Researcher: The target is an iron-sulfur cluster assembly accessory protein from Bacteroidales: MKLSEKAKKELTRVLDETGENANGIRIYNSQGCCGTSIQMDVASHAENGETAINIDGIDFYIENVLIETLTDVTLDHNGFGFLMNGLKKESGGCCC

The starting nanobody, numbered sequentially like the target, is: EVQLVESGGGLVQAGGSLRLSCVASGITIENKVLAWYRQPPGNERDWVATIVLSNTNYADSVKGRFTVSRDNAKNTLYLQMNSLEPEDTATYYCWDYFTGIWGQGTLVTVSS

The predicted pose of the binder on its target:
């Protein structure tokens, strides 16, 4: 996974605002009624089944099952939200 | 699918109080970066407040009057608005920083 300059800037700002309650970003699968989605949280450590990776000076705690999925992804920010560019196809339509 | 649904807007007289709610689904709000924005009629959306973990930040125009909070058990973000002024009239939106998702908005009208 790569970071754009915009994404790096935004994540650095957010982590500064946590006031030492978090030091990195967790990336994980979240299960919904339509399958899984990749989500991000602020976090302080890697949990079981996660790998700690430093990218451009930012600590990420990534679920092991996502490492291959995120290999070709660039995390970007468009001024309003984060984008995962290069992410493979979505899970499909929602049943809820 | 991530959804944010605002409620609690309405008509209130100047000096009054109102509490807005934003119910989230498809995400757990506890460790998210969440914000309130507002869009006055005919204007762009303005930042109001942000909450991450126990840390809150406010726009200068609302400091001391508005309080953002969350209830993790109800997966709900709140905006307590006190000492309302006509200039606070706007559609209020909750926003999730990481997904970039907006709610549909709730209209607040403050009459003088």
């Amino acid at each position: 996974m790569k970071l754009s300059e915009k994404a790096k800037k935004e994540l650095t700002r957010v982590l500064d605002e946590t006031g030492e309650n978090a030091n990195g970003i967790r990336i994980y699968n979240s299960q919904g009624c339509c399958g899984t989605s990749i989500q991000m949280d602020v976090a302080s450590h890697a949990e079981n089944g996660e790998t700690a990776i430093n990218i451009d000076g930012i600590d990420f705690y990534i679920e092991n099952v996502l490492i291959e999925t995120l290999t070709d992804v660039t995390l970007d920010h468009n001024g309003f939200g984060f984008l995962m560019n290069g992410l493979k196809k979505e899970s499909g339509g929602c049943c809820c | 699918e991530v959804q944010l649904v605002e409620s609690g807007g309405g008509l209130v007289q100047a000096g009054g109080s109102l509490r807005l709610s934003c119910v989230a689904s498809g995400i757990t709000i506890e460790n998210k970066v969440l914000a309130w924005y507002r869009q006055p009629p005919g204007n762009e959306r303005d930042w109001v407040a942000t909450i991450v973990l126990s840390n809150t930040n406010y726009a200068d125009s609302v400091k001391g009057r508005f309080t953002v909070s969350r209830d993790n058990a109800k997966n709900t973000l709140y905006l307590q608005m006190n000492s309302l002024e006509p200039e606070d009239t706007a559609t209020y939106y909750c926003w999730d920083y990481f997904t970039g998702i907006w709610g549909q908005g709730t209209l607040v009208t403050v009459s003088s």

Modeller: All structures and outcomes here are computed predictions, not laboratory measurements.

Researcher: Take Ile27Leu + Asn31Gln + Val52Pro. In CDR1, Ile27 grazes target Gln39, while Asn31 meets target Asp41 and pairs backbones with Val42. In CDR2, Val52 contacts target Glu17, Thr18 and Val42. Is this design stronger?

Modeller: No, it is predicted to be far weaker, with no reliable pose. Proline may distort CDR2, but the edits cannot be separated.

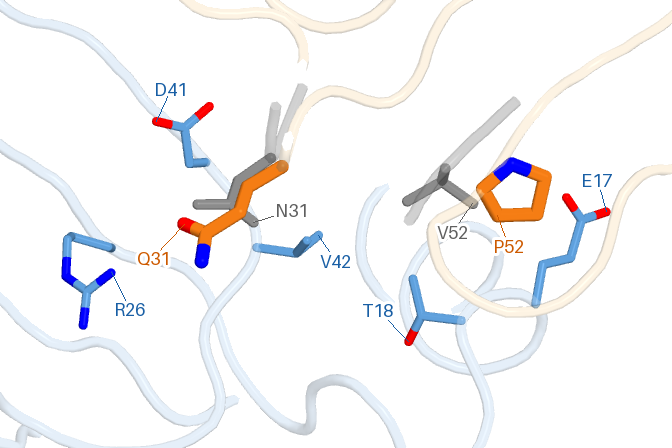
Asn31Gln and Val52Pro near target Glu17, Thr18, Asp41 and Val42, with old side chains gray, new ones orange and target residues blue. Throughout, dashed lines are the polar contacts of just the one model drawn; some don't hold up in repeat predictions, and the text doesn't count them.

Researcher: Evaluate Lys32Gly + Tyr97Leu + Phe98Glu. Lys32 hydrogen-bonds to target Tyr28, Gln39 and Met40 and salt-bridges Asp41. In CDR3, Tyr97 bonds to target Glu10 and contacts Val14 and Phe82; Phe98 nestles among target Ile25, Met40, Asp41, Val42 and Phe82.

Modeller: It probably underperforms badly. No dependable pose emerges, plausibly because the salt bridge goes while a charge enters a greasy patch.

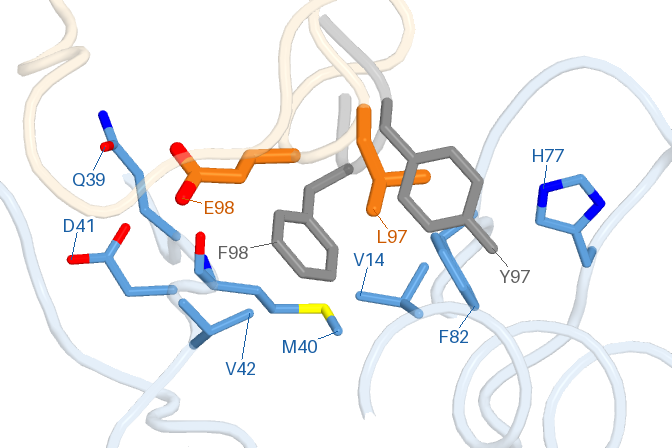
Phe98Glu and Tyr97Leu, laid onto the earlier pose, near target Val14, Met40 and Phe82.

Researcher: Is Ile27Val alone, beside target Gln39, a downgrade?

Modeller: No, a predicted upgrade, and it becomes the baseline. Val27 rests against target Gln39, and binder Gly26 shifts its backbone bond from Gln39 to target Ser30. The smaller side chain may let CDR1 settle better.

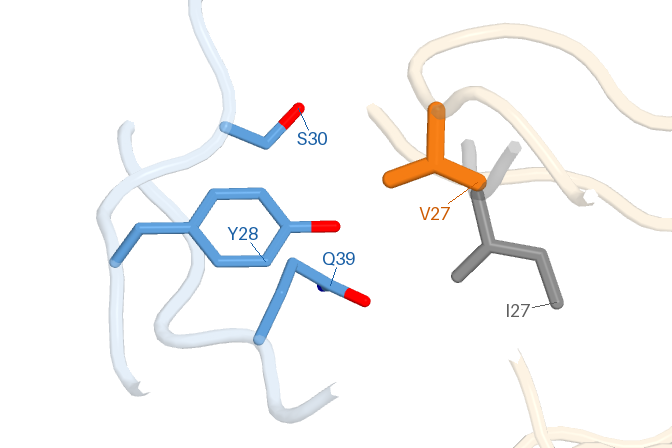
Ile27Val with target Tyr28, Ser30 and Gln39.

Researcher: Verdict on Asp96Tyr? This CDR3 aspartate only brushes target Gln39.

Modeller: Severely detrimental in the prediction, with no credible pose. So faint a contact doesn't explain that; perhaps the ring disturbs the loop.

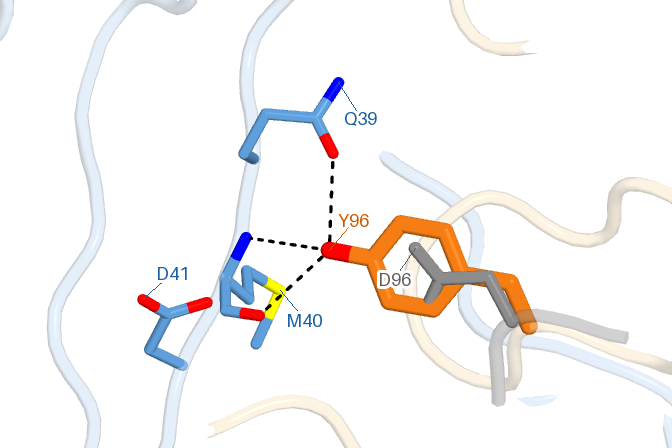
Asp96Tyr with target Gln39, Met40 and Asp41.

Researcher: Phe98 now contacts target Leu11, Ile25, Met40, Asp41 and Phe82. Does Phe98Tyr bind more strongly?

Modeller: No, predicted binding is far weaker, and the pose becomes uncertain. This largely hydrophobic pocket probably lacks room or a partner for the hydroxyl.

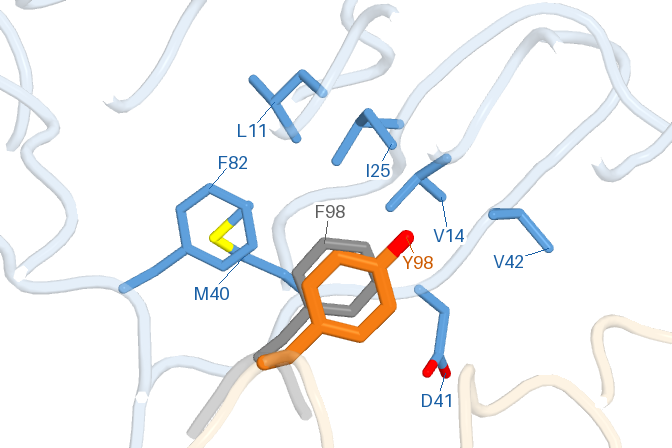
Phe98Tyr among target Leu11, Ile25, Met40 and Phe82.

Researcher: Assess Val27Asp + Leu53Lys + Phe98Met. Val27 touches target Gln39, Leu53 in CDR2 touches target Thr18, Asn21 and Val42, and Phe98 occupies that pocket.

Modeller: It probably underperforms the baseline. Asp27 bonds to target Tyr28, Lys53 loses target Thr18, and Met98 lies against target Val14, Ile25, Met40 and Phe82. Methionine may fill the pocket less well, though any of the edits could be responsible.

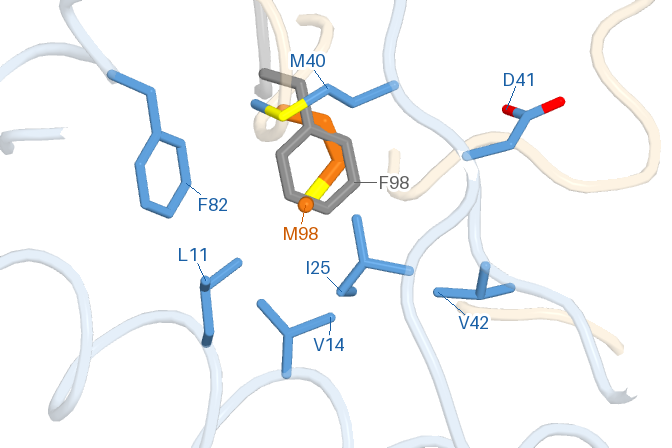
Phe98Met among target Val14, Ile25, Met40 and Phe82.

Researcher: Asn57, in CDR2, skims target Glu17. Is Asn57Asp a step down?

Modeller: No, a predicted lateral move, so it isn't kept. Asp57 has no lasting contact, and is probably too peripheral to matter.

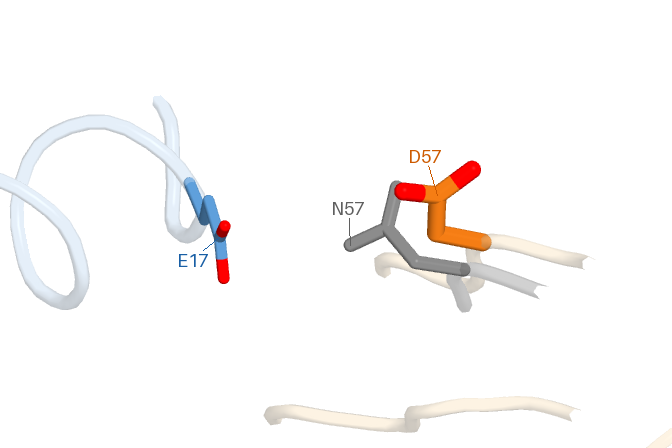
Asn57Asp near target Glu17.

Researcher: Your verdict on Tyr97Asn? Tyr97 currently bonds to target Glu10 and Arg13 and leans on Val14 and Phe82.

Modeller: Detrimental, as modelled. Asn97 bonds to target Glu10 and His77 but leaves Val14 and Phe82, suggesting that hydrogen bonds cannot replace the ring's fit.

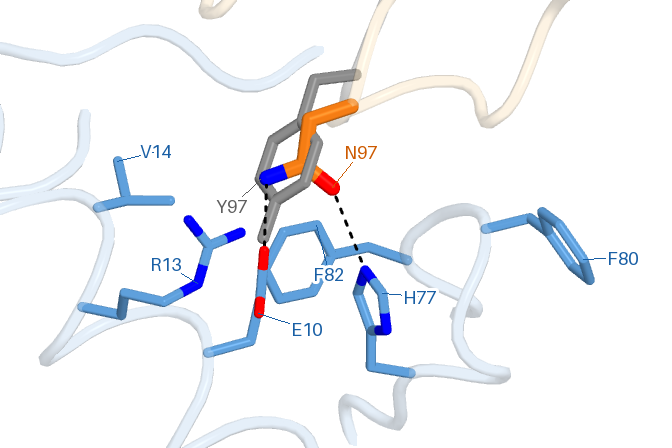
Tyr97Asn with target Glu10, Val14, His77 and Phe82.

Researcher: Gly26 offers only its backbone bond to target Ser30. Is Gly26Phe stronger?

Modeller: Yes, it is predicted to be stronger and becomes the baseline. Phe26 keeps that bond and lies against target Gly32, whose lack of a side chain probably lets the ring approach closely.

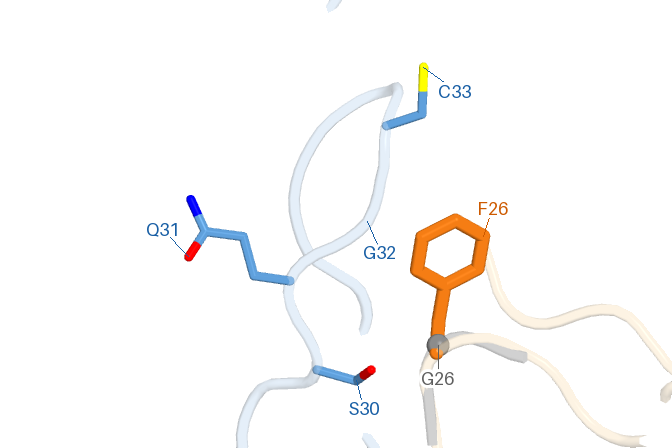
Gly26Phe with target Ser30, Gln31, Gly32 and Cys33.

Researcher: Evaluate Thr28Pro + Lys32Arg + Asn55Thr. Thr28 has no stable contact, Lys32 now bonds to target Gln39 and the Met40 backbone, and Asn55 in CDR2 bonds to the backbone of target Glu17.

Modeller: It probably outperforms the baseline by a wide margin, and replaces it. Arg32 keeps those bonds and regains target Tyr28 and the Asp41 salt bridge. Pro28 and Thr55 touch the target only lightly. Arginine's broad charged tip may bridge these partners better, and proline may stiffen CDR1, but neither is isolated.

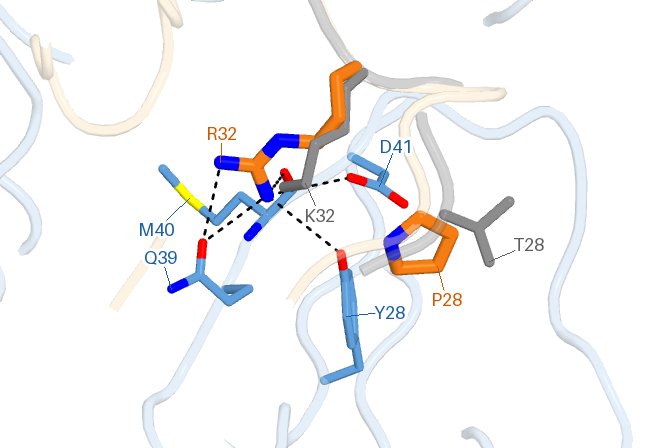
Lys32Arg and Thr28Pro with target Tyr28, Gln39, Met40 and Asp41.

Researcher: Is Tyr97Leu + Phe98Ile + Gly100Leu a downgrade? Tyr97 holds target Glu10, Val14 and Phe82, Phe98 fills its pocket and pairs backbones with Phe82, and Gly100 grazes target Phe80 and Gly81.

Modeller: Yes, a large predicted downgrade, without a trustworthy pose. Hydrophobicity alone may not substitute for the rings' shape, though Leu100 could also interfere.

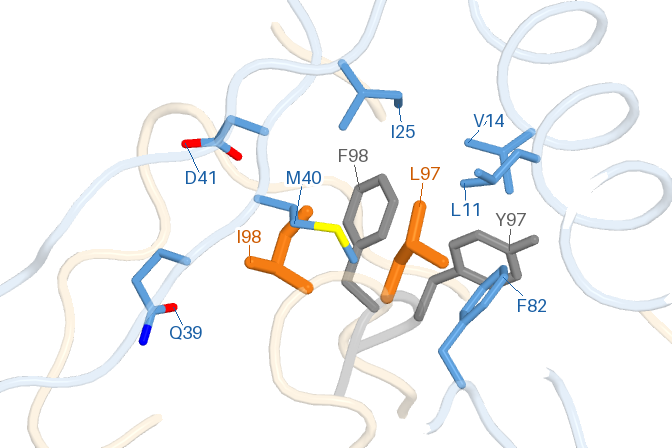
Phe98Ile and Tyr97Leu near target Val14, Ile25, Met40 and Phe82.

Researcher: Verdict on Phe26Gly + Pro28Asn + Asn57Glu? Phe26 bonds to target Ser30 and covers Gly32 and Cys33, Pro28 brushes target Tyr28 and Asp41, and Asn57 has no regular partner.

Modeller: Strongly detrimental, by prediction. Gly26 keeps only the backbone bond, Asn28 grazes target Asp41, Glu57 approaches the like-charged target Glu17, and binder Arg32 loses target Tyr28. Lost packing, a looser loop and repulsion may all contribute.

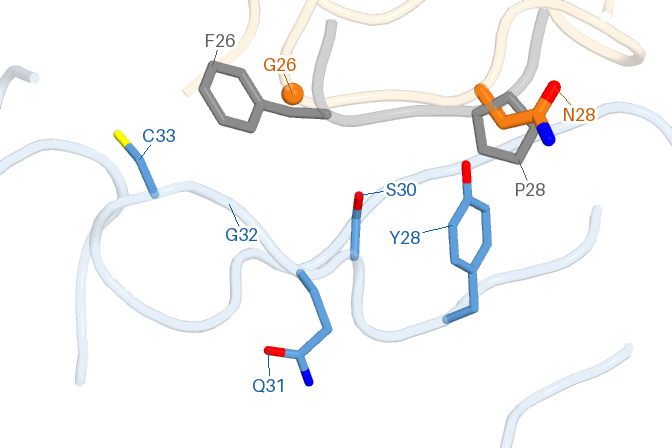
Phe26Gly and Pro28Asn near target Tyr28, Ser30, Gly32 and Cys33.

Researcher: Is Val27Gln + Tyr97Met + Phe98Trp stronger? Val27 sits against target Gln39, and both CDR3 rings flank target Phe82.

Modeller: No, far weaker in the prediction, with no convincing pose. Tryptophan may overfill the pocket, but the other edits also remove established side chains.

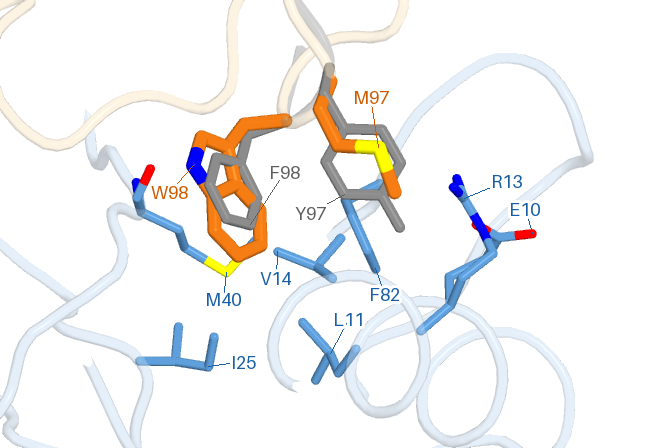
Phe98Trp and Tyr97Met near target Glu10, Val14, Met40 and Phe82.

Researcher: Val33, in CDR1, contacts target Val14. How does Val33Tyr compare?

Modeller: It probably matches the baseline, which stays. Tyr33 retains target Val14 and hydrogen-bonds to Glu17, while binder Phe26 loses target Cys33. The gains and losses may cancel.

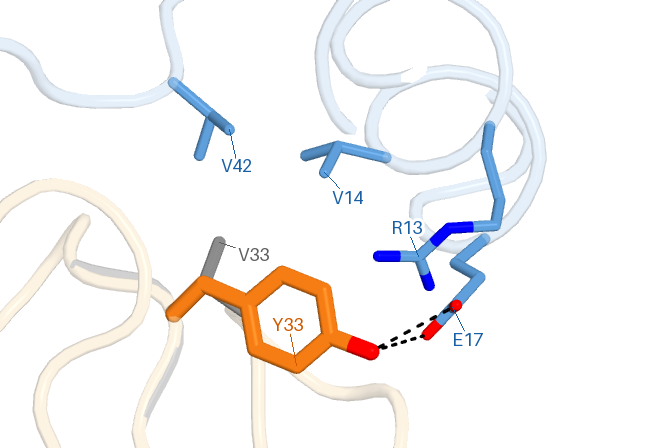
Val33Tyr with target Val14 and Glu17.

Researcher: Would Gly100Ala, at the fringe by target Phe80 and Gly81, be a downgrade?

Modeller: No, a predicted sideways move, not carried forward. Ala100 touches them just as lightly. A methyl seems tolerated, although binder Phe98 loses its backbone bond to target Phe82.

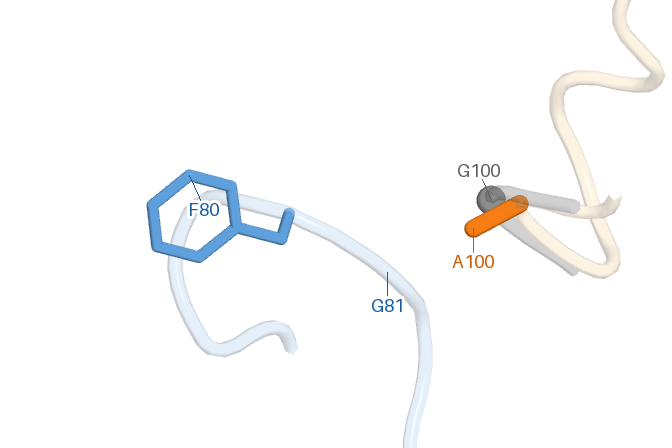
Gly100Ala beside target Phe80 and Gly81.

Researcher: Verdict on Val27Asp alone, replacing the valine against target Gln39?

Modeller: Highly detrimental, as computed. Asp27 finds no steady partner, and binder Phe26 loses target Ser30, Gly32 and Cys33. Valine probably helps position its neighbor.

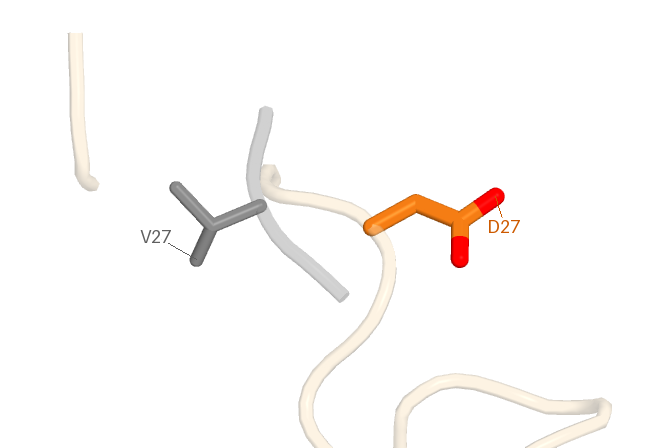
Val27Asp, with the old binder laid onto the new pose and no target residue close enough to draw.

Researcher: Is Tyr97Trp stronger? The tyrosine bonds to target Glu10 through that residue's side chain and backbone, and contacts Val14 and Phe82.

Modeller: No, it is predicted to be weaker. Trp97 keeps Val14 and Phe82 and adds target Leu11, but loses the Glu10 backbone bond, while binder Arg32 loses target Tyr28. The larger ring may nudge the binder out of place.

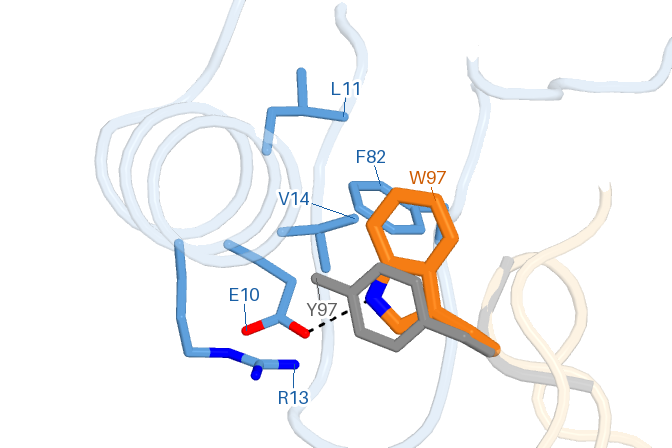
Tyr97Trp with target Glu10, Leu11, Val14 and Phe82.

Researcher: Which design is best overall?

Modeller: Gly26Phe + Ile27Val + Thr28Pro + Lys32Arg + Asn55Thr, predicted to bind far better than the start, with a confident interface: EVQLVESGGGLVQAGGSLRLSCVASFVPIENRVLAWYRQPPGNERDWVATIVLSTTNYADSVKGRFTVSRDNAKNTLYLQMNSLEPEDTATYYCWDYFTGIWGQGTLVTVSS

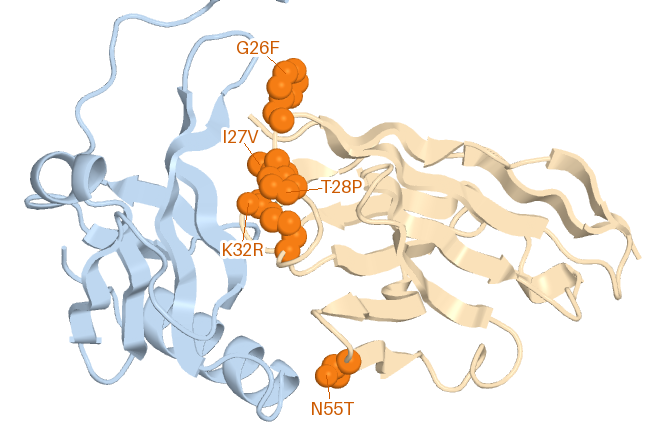
The final complex, with the target pale blue, the binder pale orange and changed side chains as orange spheres.

Researcher: What does this target want from a binder?

Modeller: The predictions favor Phe98 in the pocket of target Ile25, Met40, Val42 and Phe82, and Tyr97 combining packing with hydrogen bonds to target Glu10. In CDR1, they favor a ring at 26 over target Gly32 and compact, nonpolar valine at 27 against target Gln39. Arg32, pairing with target Asp41, is favored together with Pro28 and Thr55. Binder Asn31, Val52 and Leu53 also gather around target Val42, though none is tested alone.

Binder positions 33, 57 and 100 tolerate the single edits tried, without gain. The predictions argue against aspartate at 27, tyrosine at 96, a hydroxyl on the ring at 98, and either shrinking or enlarging Tyr97.